# Substitutions in a minibinder against Phytoplasma dihydrofolate reductase

The target was dihydrofolate reductase from Phytoplasma.

Target sequence: MISLIAAVDVNFTIGFHNRLPWHFPKDLMFFRQKTLQKNVLMGWQTYLSLKQYYGSKPFPFKDVYVASHETKNILNINVINDLIMFLKKMKYSQQDLFIIGGSQIYHQSLSYVDVMYLTHVLGRYQGDSFFPRFDYKKYVIKKKTNVDKLIFVMYQKLKNSELINYV

Starting binder sequence: MDDDIIFLNSLAERLENMGPDDEDGEALVEKMLKEIRKIKETNPDISEALLHIALQTIIDYLKKKNQ

All structures described here, and all gains, losses and neutral effects, were computational estimates rather than measurements.

Step 1. With Asp2Trp in place, the target was predicted to be engaged worse than by the starting design. In the binder's first helix, Asp2 had rested against target Gly123 and hydrogen-bonded to the backbone of target Arg124. The variant could not be placed on the target with confidence, so its contacts were unknown. A small, polar side chain probably suited this close approach to the backbone better than a bulky indole ring. Asp2 stayed.

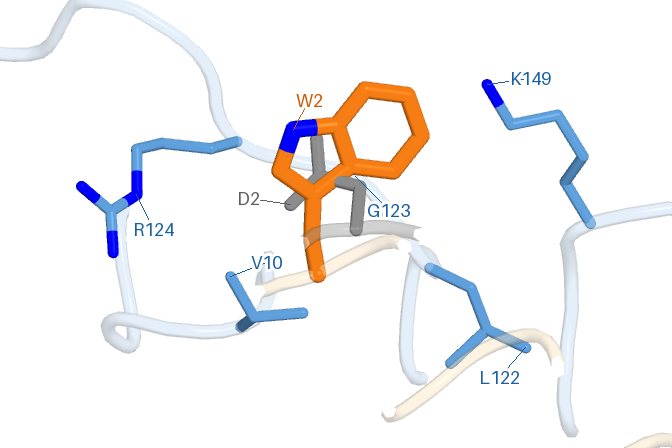
Asp2Trp, with the old side chain in gray, the new one in orange, and target residues including Gly123 and Arg124 in blue. Here and below, any dashes link polar atoms that lie close in one sampled model; only those that persist from model to model count as bonds in the text.

Step 2. The Glu48Leu variant looked like neither a better nor a worse predicted binder than the starting design. Leucine lay against target Tyr136 from the binder's third helix, as glutamate had, suggesting that this contact did not need a charge. Binder Ala49 lost touch with target Phe12 and Phe134, and binder Gln56 with target Ile141, at no evident net cost. The substitution was not kept.

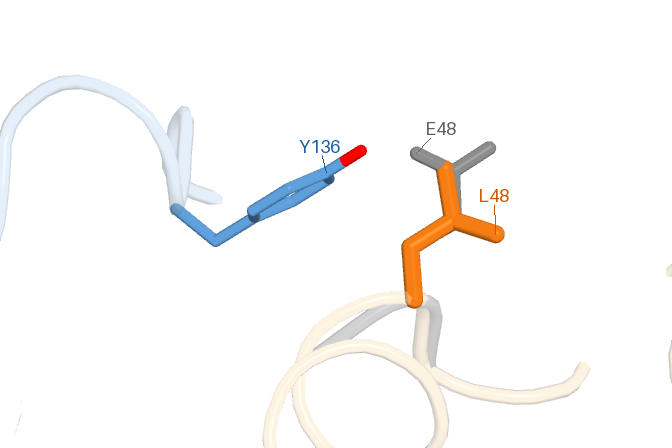
Glu48Leu beside target Tyr136.

Step 3. In the His52Phe mutant, predicted target binding was preserved. His52, in the binder's third helix, had touched target Tyr136. Phenylalanine kept that contact and also reached target Ile141 and Tyr155, while binder Ala49 lost target Phe134. The wider nonpolar contact brought no net benefit, and histidine was retained.

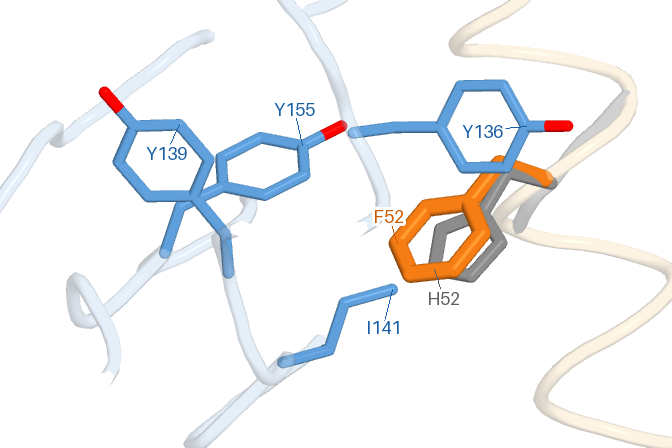
His52Phe among target Tyr136, Tyr139, Ile141 and Tyr155.

Step 4. In terms of predicted binding, Leu50Trp was a setback from the starting design. Leu50, also in the binder's third helix, had nestled against target Val10 and His120. No reliable bound arrangement emerged with tryptophan, whose fused rings may have been too large for the space. The substitution was dropped.

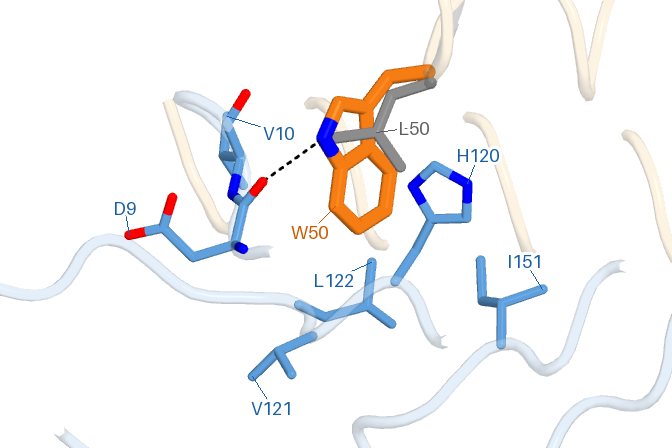
Leu50Trp with nearby target residues including Val10, His120 and Leu122.

Step 5. His52Tyr was worth a look, because it left predicted binding about where it had been. Tyrosine kept histidine's contact with target Tyr136, reached target Ile141 and hydrogen-bonded to the backbone of target Tyr139. Binder Ala49 again lost target Phe134, which may have offset the additions. A new hydrogen bond also need not pay off, since both partners must give up bonds to water. The starting design remained the best design so far.

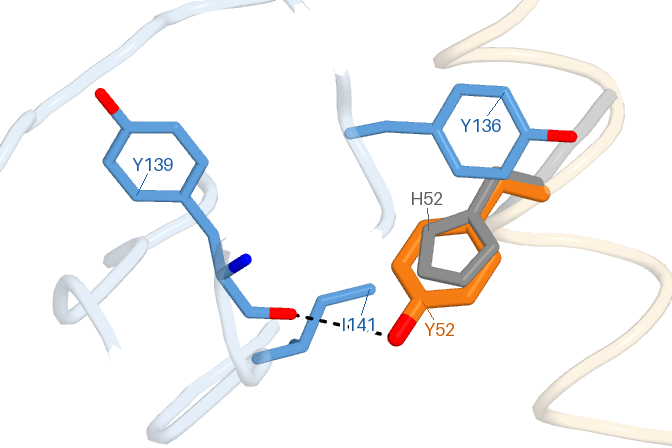
His52Tyr beside target Tyr136, Tyr139 and Ile141.

Step 6. With Leu50Phe in place, the target was predicted to be engaged far better than by the best design so far. Phenylalanine kept the contact with target Val10 and exchanged target His120 for Leu122. Contacts also shifted around target Arg124, which gained a hydrogen bond with the backbone of binder Met1, a salt bridge with binder Asp4 and packing from binder Ile5, while losing its hydrogen bond with binder Asn43. Binder Asn9 parted from target Ile151. A single flat ring plausibly fitted this nonpolar patch better than either leucine or the larger tryptophan, though some of the benefit may have come through the shifted contacts. Leu50Phe was carried forward.

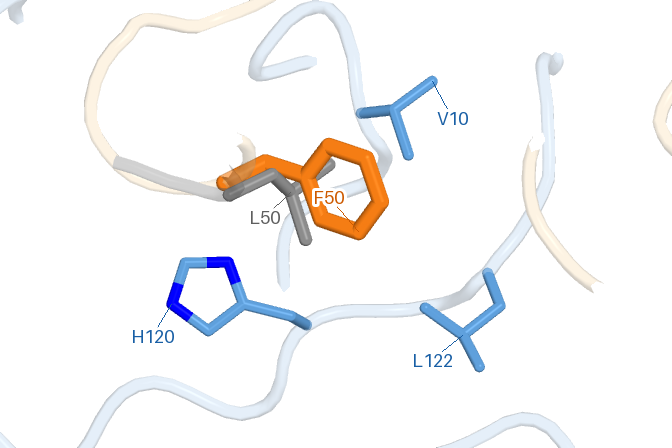
Leu50Phe among target Val10, His120 and Leu122.

Step 7. The Met1Ile variant looked like a far worse predicted binder than the best design so far, which now carried Phe50. At the binder's N-terminus, Met1 had hydrogen-bonded through its backbone to target Arg124, whereas isoleucine made no lasting contact. Binder Asp4 and Ile5 also lost that arginine, and binder Ile6 lost target Leu122, although binder Asn9 regained target Ile151. A side chain can influence where its backbone lies, and this change apparently unsettled the start of the helix. Met1 stayed.

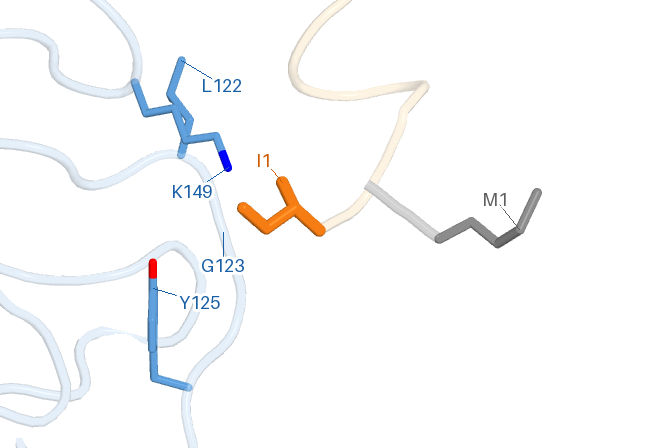
Met1Ile near target Leu122, Gly123, Tyr125 and Lys149, with the old binder laid onto the new pose.

Step 8. In the Ile46Val mutant, predicted target binding was greatly diminished. Ile46, in the loop before the binder's third helix, had touched target Val10 and hydrogen-bonded through its backbone to target Asn11. Valine kept the packing but lost the bond. Target Arg124 returned to binder Asn43 and lost binder Met1, Asp4 and Ile5. Removing one methylene group thus seemed to undo much of the rearrangement that had come with Phe50. Isoleucine was retained.

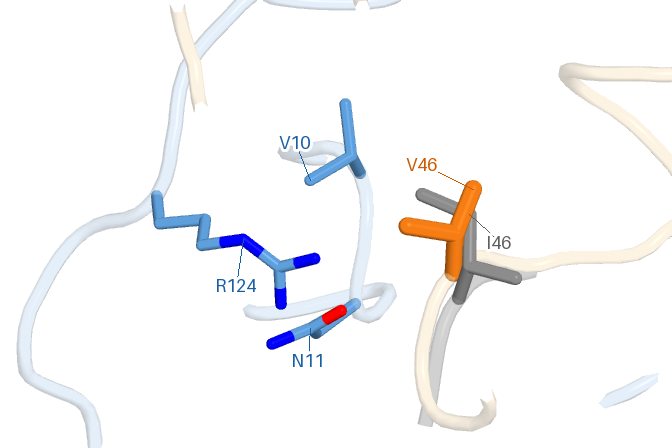
Ile46Val with target Val10, Asn11 and Arg124.

Step 9. In terms of computed binding, Asn9Met was a large step backward from the best design so far. Asn9, in the binder's first helix, had touched target Leu122 and hydrogen-bonded to target Asn146. Methionine lay against target Leu122 and Ile151 but gave up the bond. Binder Phe50 gained target His120 and binder His52 gained target Ile141, yet binder Met1 and Asp2 lost their hydrogen bonds to target Arg124, and Asp2 left target Gly123. The amide may have held the helix in position in a way that extra packing could not replace. Asn9 stayed.

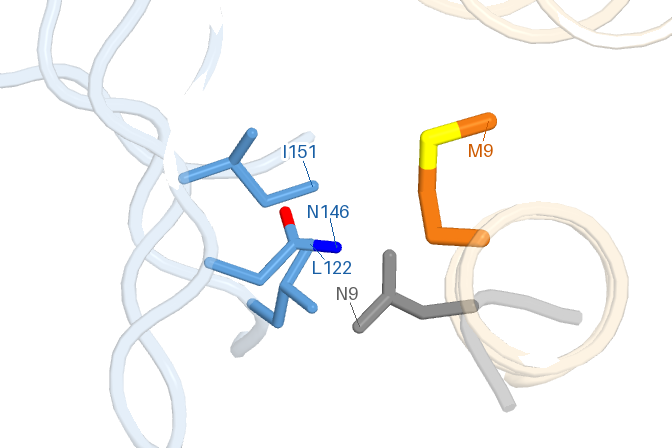
Asn9Met among target Leu122, Asn146 and Ile151.

Step 10. Ile6Trp deserved a look, because it hardly moved predicted binding. Both residues reached from the binder's first helix to target Leu122 and Lys149, and tryptophan added a hydrogen bond to the backbone of that leucine. The site appeared to have room for a large ring without rewarding it, so the substitution was not kept.

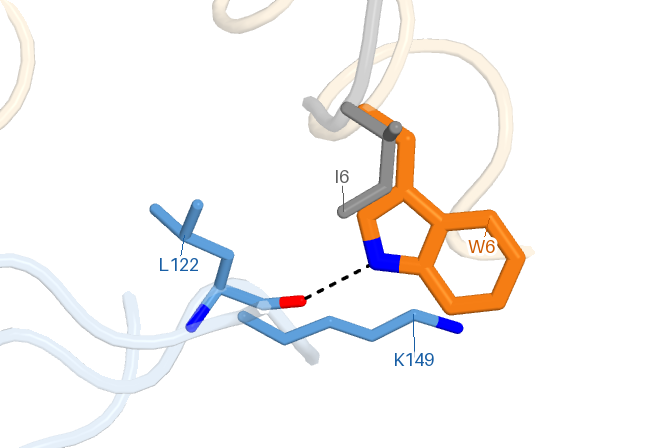
Ile6Trp beside target Leu122 and Lys149.

Step 11. With Met1Trp in place, modelled engagement of the target was far worse than with the best design so far. Tryptophan settled against target Lys149, and the backbone hydrogen bond to target Arg124 disappeared. Binder Ile5 also lost that arginine, and binder Ile46 lost its bond to target Asn11. As with isoleucine at this position, the likely cost was a loosened hold on the arginine. Met1 again stayed.

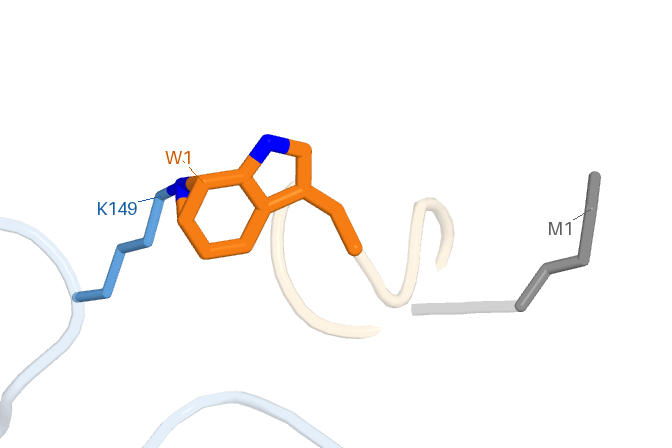
Met1Trp near target Lys149, with the old binder laid onto the new pose.

Step 12. The Ile5Val variant looked like a better predicted binder than the best design so far. In the binder's first helix, Ile5 had touched target Val10, Leu122 and Arg124, and valine kept only Val10 and Leu122. Binder Asn9 regained target Ile151, while binder Ile6 lost target Leu122 and binder Gln56 lost target Ile141. The smaller side chain may have let the helix sit more comfortably, but the contacts alone did not explain the gain. Ile5Val was carried forward alongside Leu50Phe.

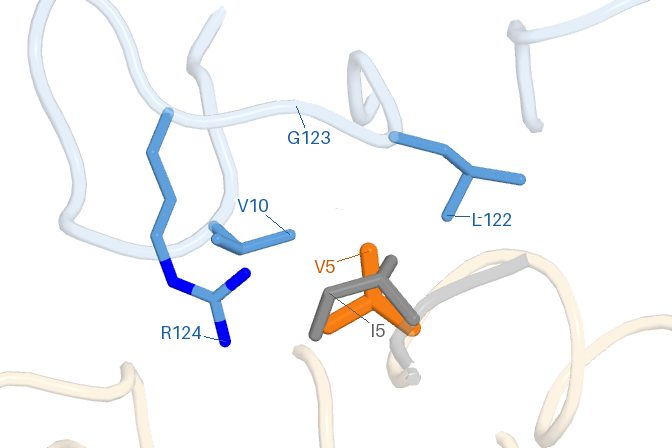
Ile5Val among target Val10, Leu122, Gly123 and Arg124.

Step 13. In the His52Ile mutant, predicted target binding was sharply diminished relative to the new best design. Binder His52 had leaned on target Tyr136, and the variant yielded no trustworthy placement. Isoleucine branches close to the backbone and may have fitted poorly where a flat ring had been, although the other rings had been tolerated in a different design, the starting one. The substitution was discarded.

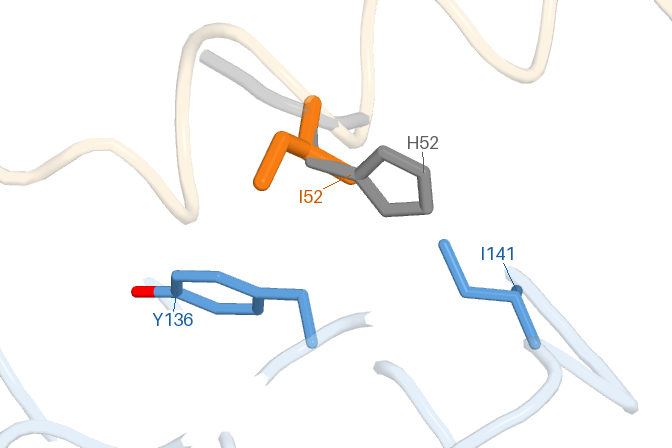
His52Ile beside target Tyr136 and Ile141.

Step 14. In terms of predicted binding, Ser47Trp was a major setback from the best design so far. In the binder's loop, Ser47 had made a backbone-to-backbone hydrogen bond with target Val10 and touched target Phe12. With tryptophan, the binder's position on the target became uncertain. Such a bond draws the chains close together, which probably left too little room for an indole. Serine was retained.

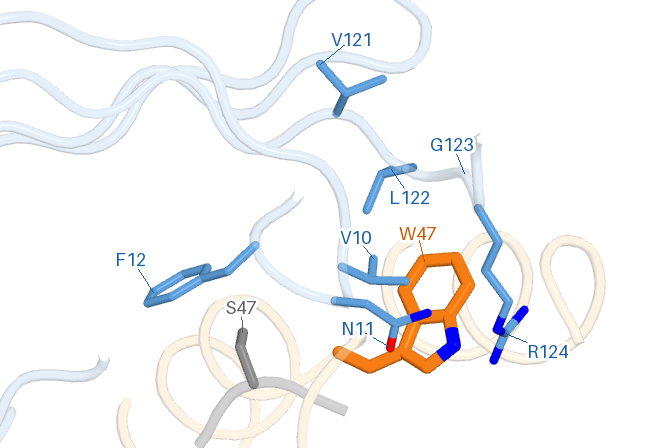
Ser47Trp near target Val10, Asn11 and Phe12, with the variant laid onto the earlier design's pose.

Step 15. Asn43Thr was worth a look, because it severely impaired predicted binding. In the best design so far, the binder's loop residue Asn43 hydrogen-bonded to target Asn11. Threonine instead bonded to and lay against target Arg124, and binder Gln56 regained target Ile141. The shorter side chain may have been unable to reach target Asn11, though the size of the loss was not obvious from the contacts. Asn43 stayed.

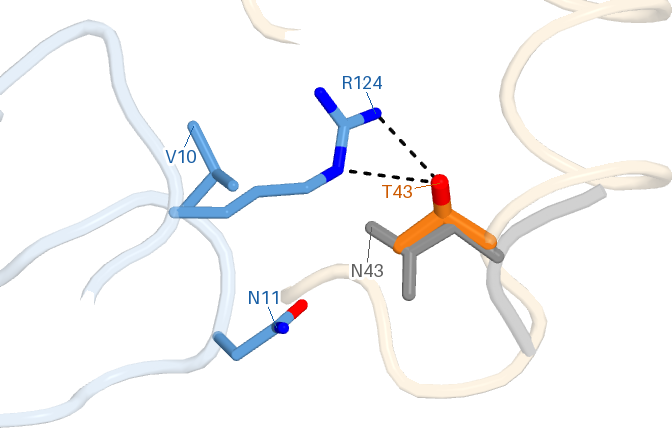
Asn43Thr with target Val10, Asn11 and Arg124.

Step 16. With Glu13Arg in place, the target was predicted to be engaged about as well as by the best design so far. Either side chain rested against target Asn146 from the binder's first helix. Reversing the charge made little difference, perhaps because the partner was neutral and both residues were long enough to reach it. The substitution was not carried forward.

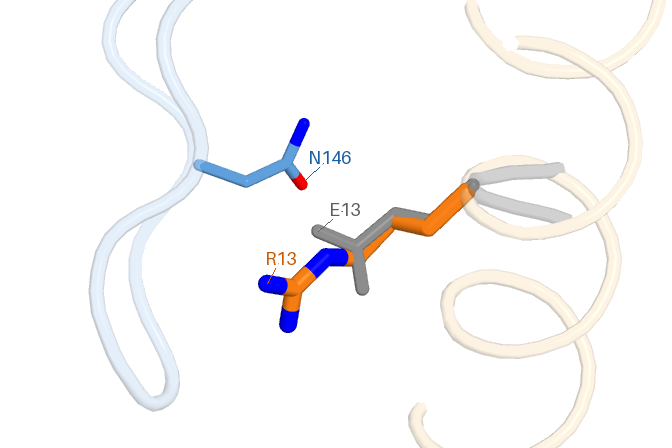
Glu13Arg beside target Asn146.

Step 17. The Ile39Pro variant looked like a far worse predicted binder than the best design so far. Ile39, in the binder's second helix, had only grazed target Arg124, yet the variant had no dependable bound arrangement. Proline lacks the backbone amide hydrogen used in helical hydrogen bonds, so the damage probably arose in the binder's own fold. Ile39 stayed.

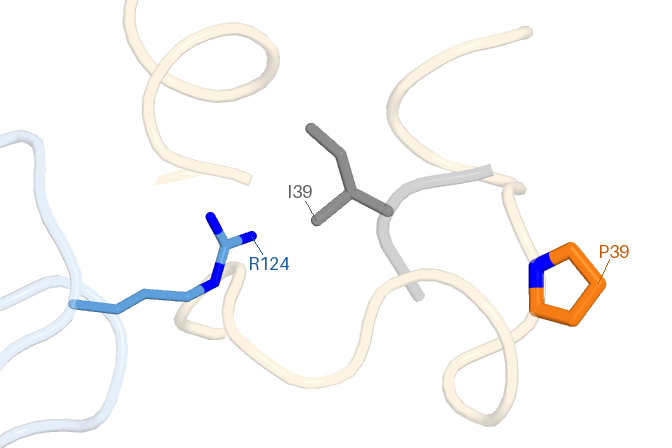
Ile39Pro near target Arg124, with the variant laid onto the earlier design's pose.

Step 18. In the Ile46Leu mutant, computed target binding was greatly reduced. Leucine preserved the binder loop's packing against target Val10 and its backbone hydrogen bond to target Asn11, and added a backbone bond to target Arg133. These contacts did not explain the loss. Together with the valine result, it suggested that the loop depended on isoleucine's particular shape, and Ile46 was retained.

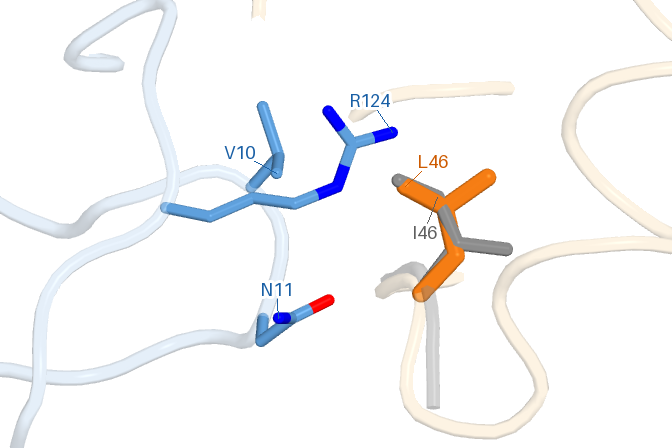
Ile46Leu with target Val10, Asn11 and Arg124.

Step 19. In terms of predicted binding, His52Tyr, now made alongside Val5 and Phe50, was a large step backward from the best design so far. Where histidine had touched only target Tyr136, tyrosine also reached target Ile141 and Tyr155 and hydrogen-bonded to the backbone of target Tyr139. Nothing in those contacts accounted for the drop. The same substitution had been neutral in step 5, so its effect appeared to depend on the rest of the binder. His52 stayed.

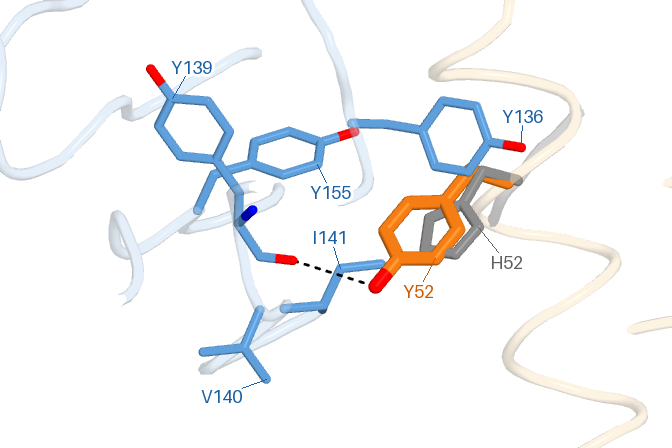
His52Tyr among target Tyr136, Tyr139, Ile141 and Tyr155.

The best design overall carried Leu50Phe and Ile5Val. It was predicted to bind far better than the starting design, and its interface was modelled with confidence.

Final binder sequence: MDDDVIFLNSLAERLENMGPDDEDGEALVEKMLKEIRKIKETNPDISEAFLHIALQTIIDYLKKKNQ

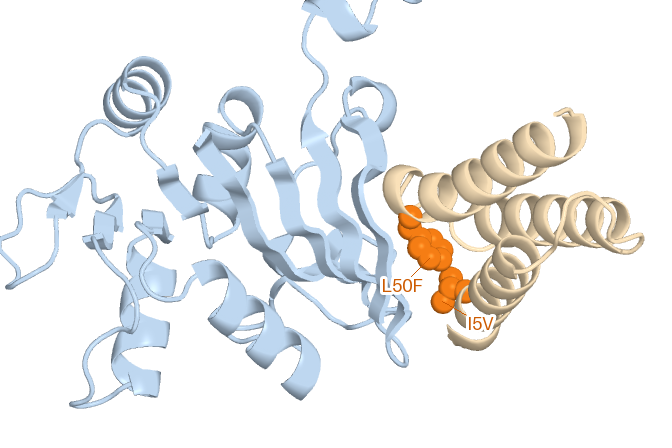
The whole final complex, with the target in pale blue, the binder in pale orange, and the side chains from Ile5Val and Leu50Phe as orange spheres.

The predictions favored a binder that covered target Val10 and Leu122 with nonpolar side chains of closely matched size: phenylalanine at binder position 50, valine at 5 and, against Val10, isoleucine at 46. Around that patch they favored polar contacts, with the binder's Met1 backbone and acidic Asp2 and Asp4 holding target Arg124, binder Asn9 bonding to target Asn146, and binder Asn43 to target Asn11. A small serine at binder position 47 suited the backbone pairing with target Val10, and histidine at binder position 52 was the safest choice against target Tyr136.

Binder positions 6, 13 and 48 each tolerated the one substitution tried, without gain. The predictions argued against tryptophan at binder positions 1, 2, 47 and 50, proline in the second helix, and the replacements tried for Asn9, Asn43 and, in the final design, His52. Even conservative changes to binder Met1 or Ile46 were costly, and added contacts alone were a poor guide to better predicted binding.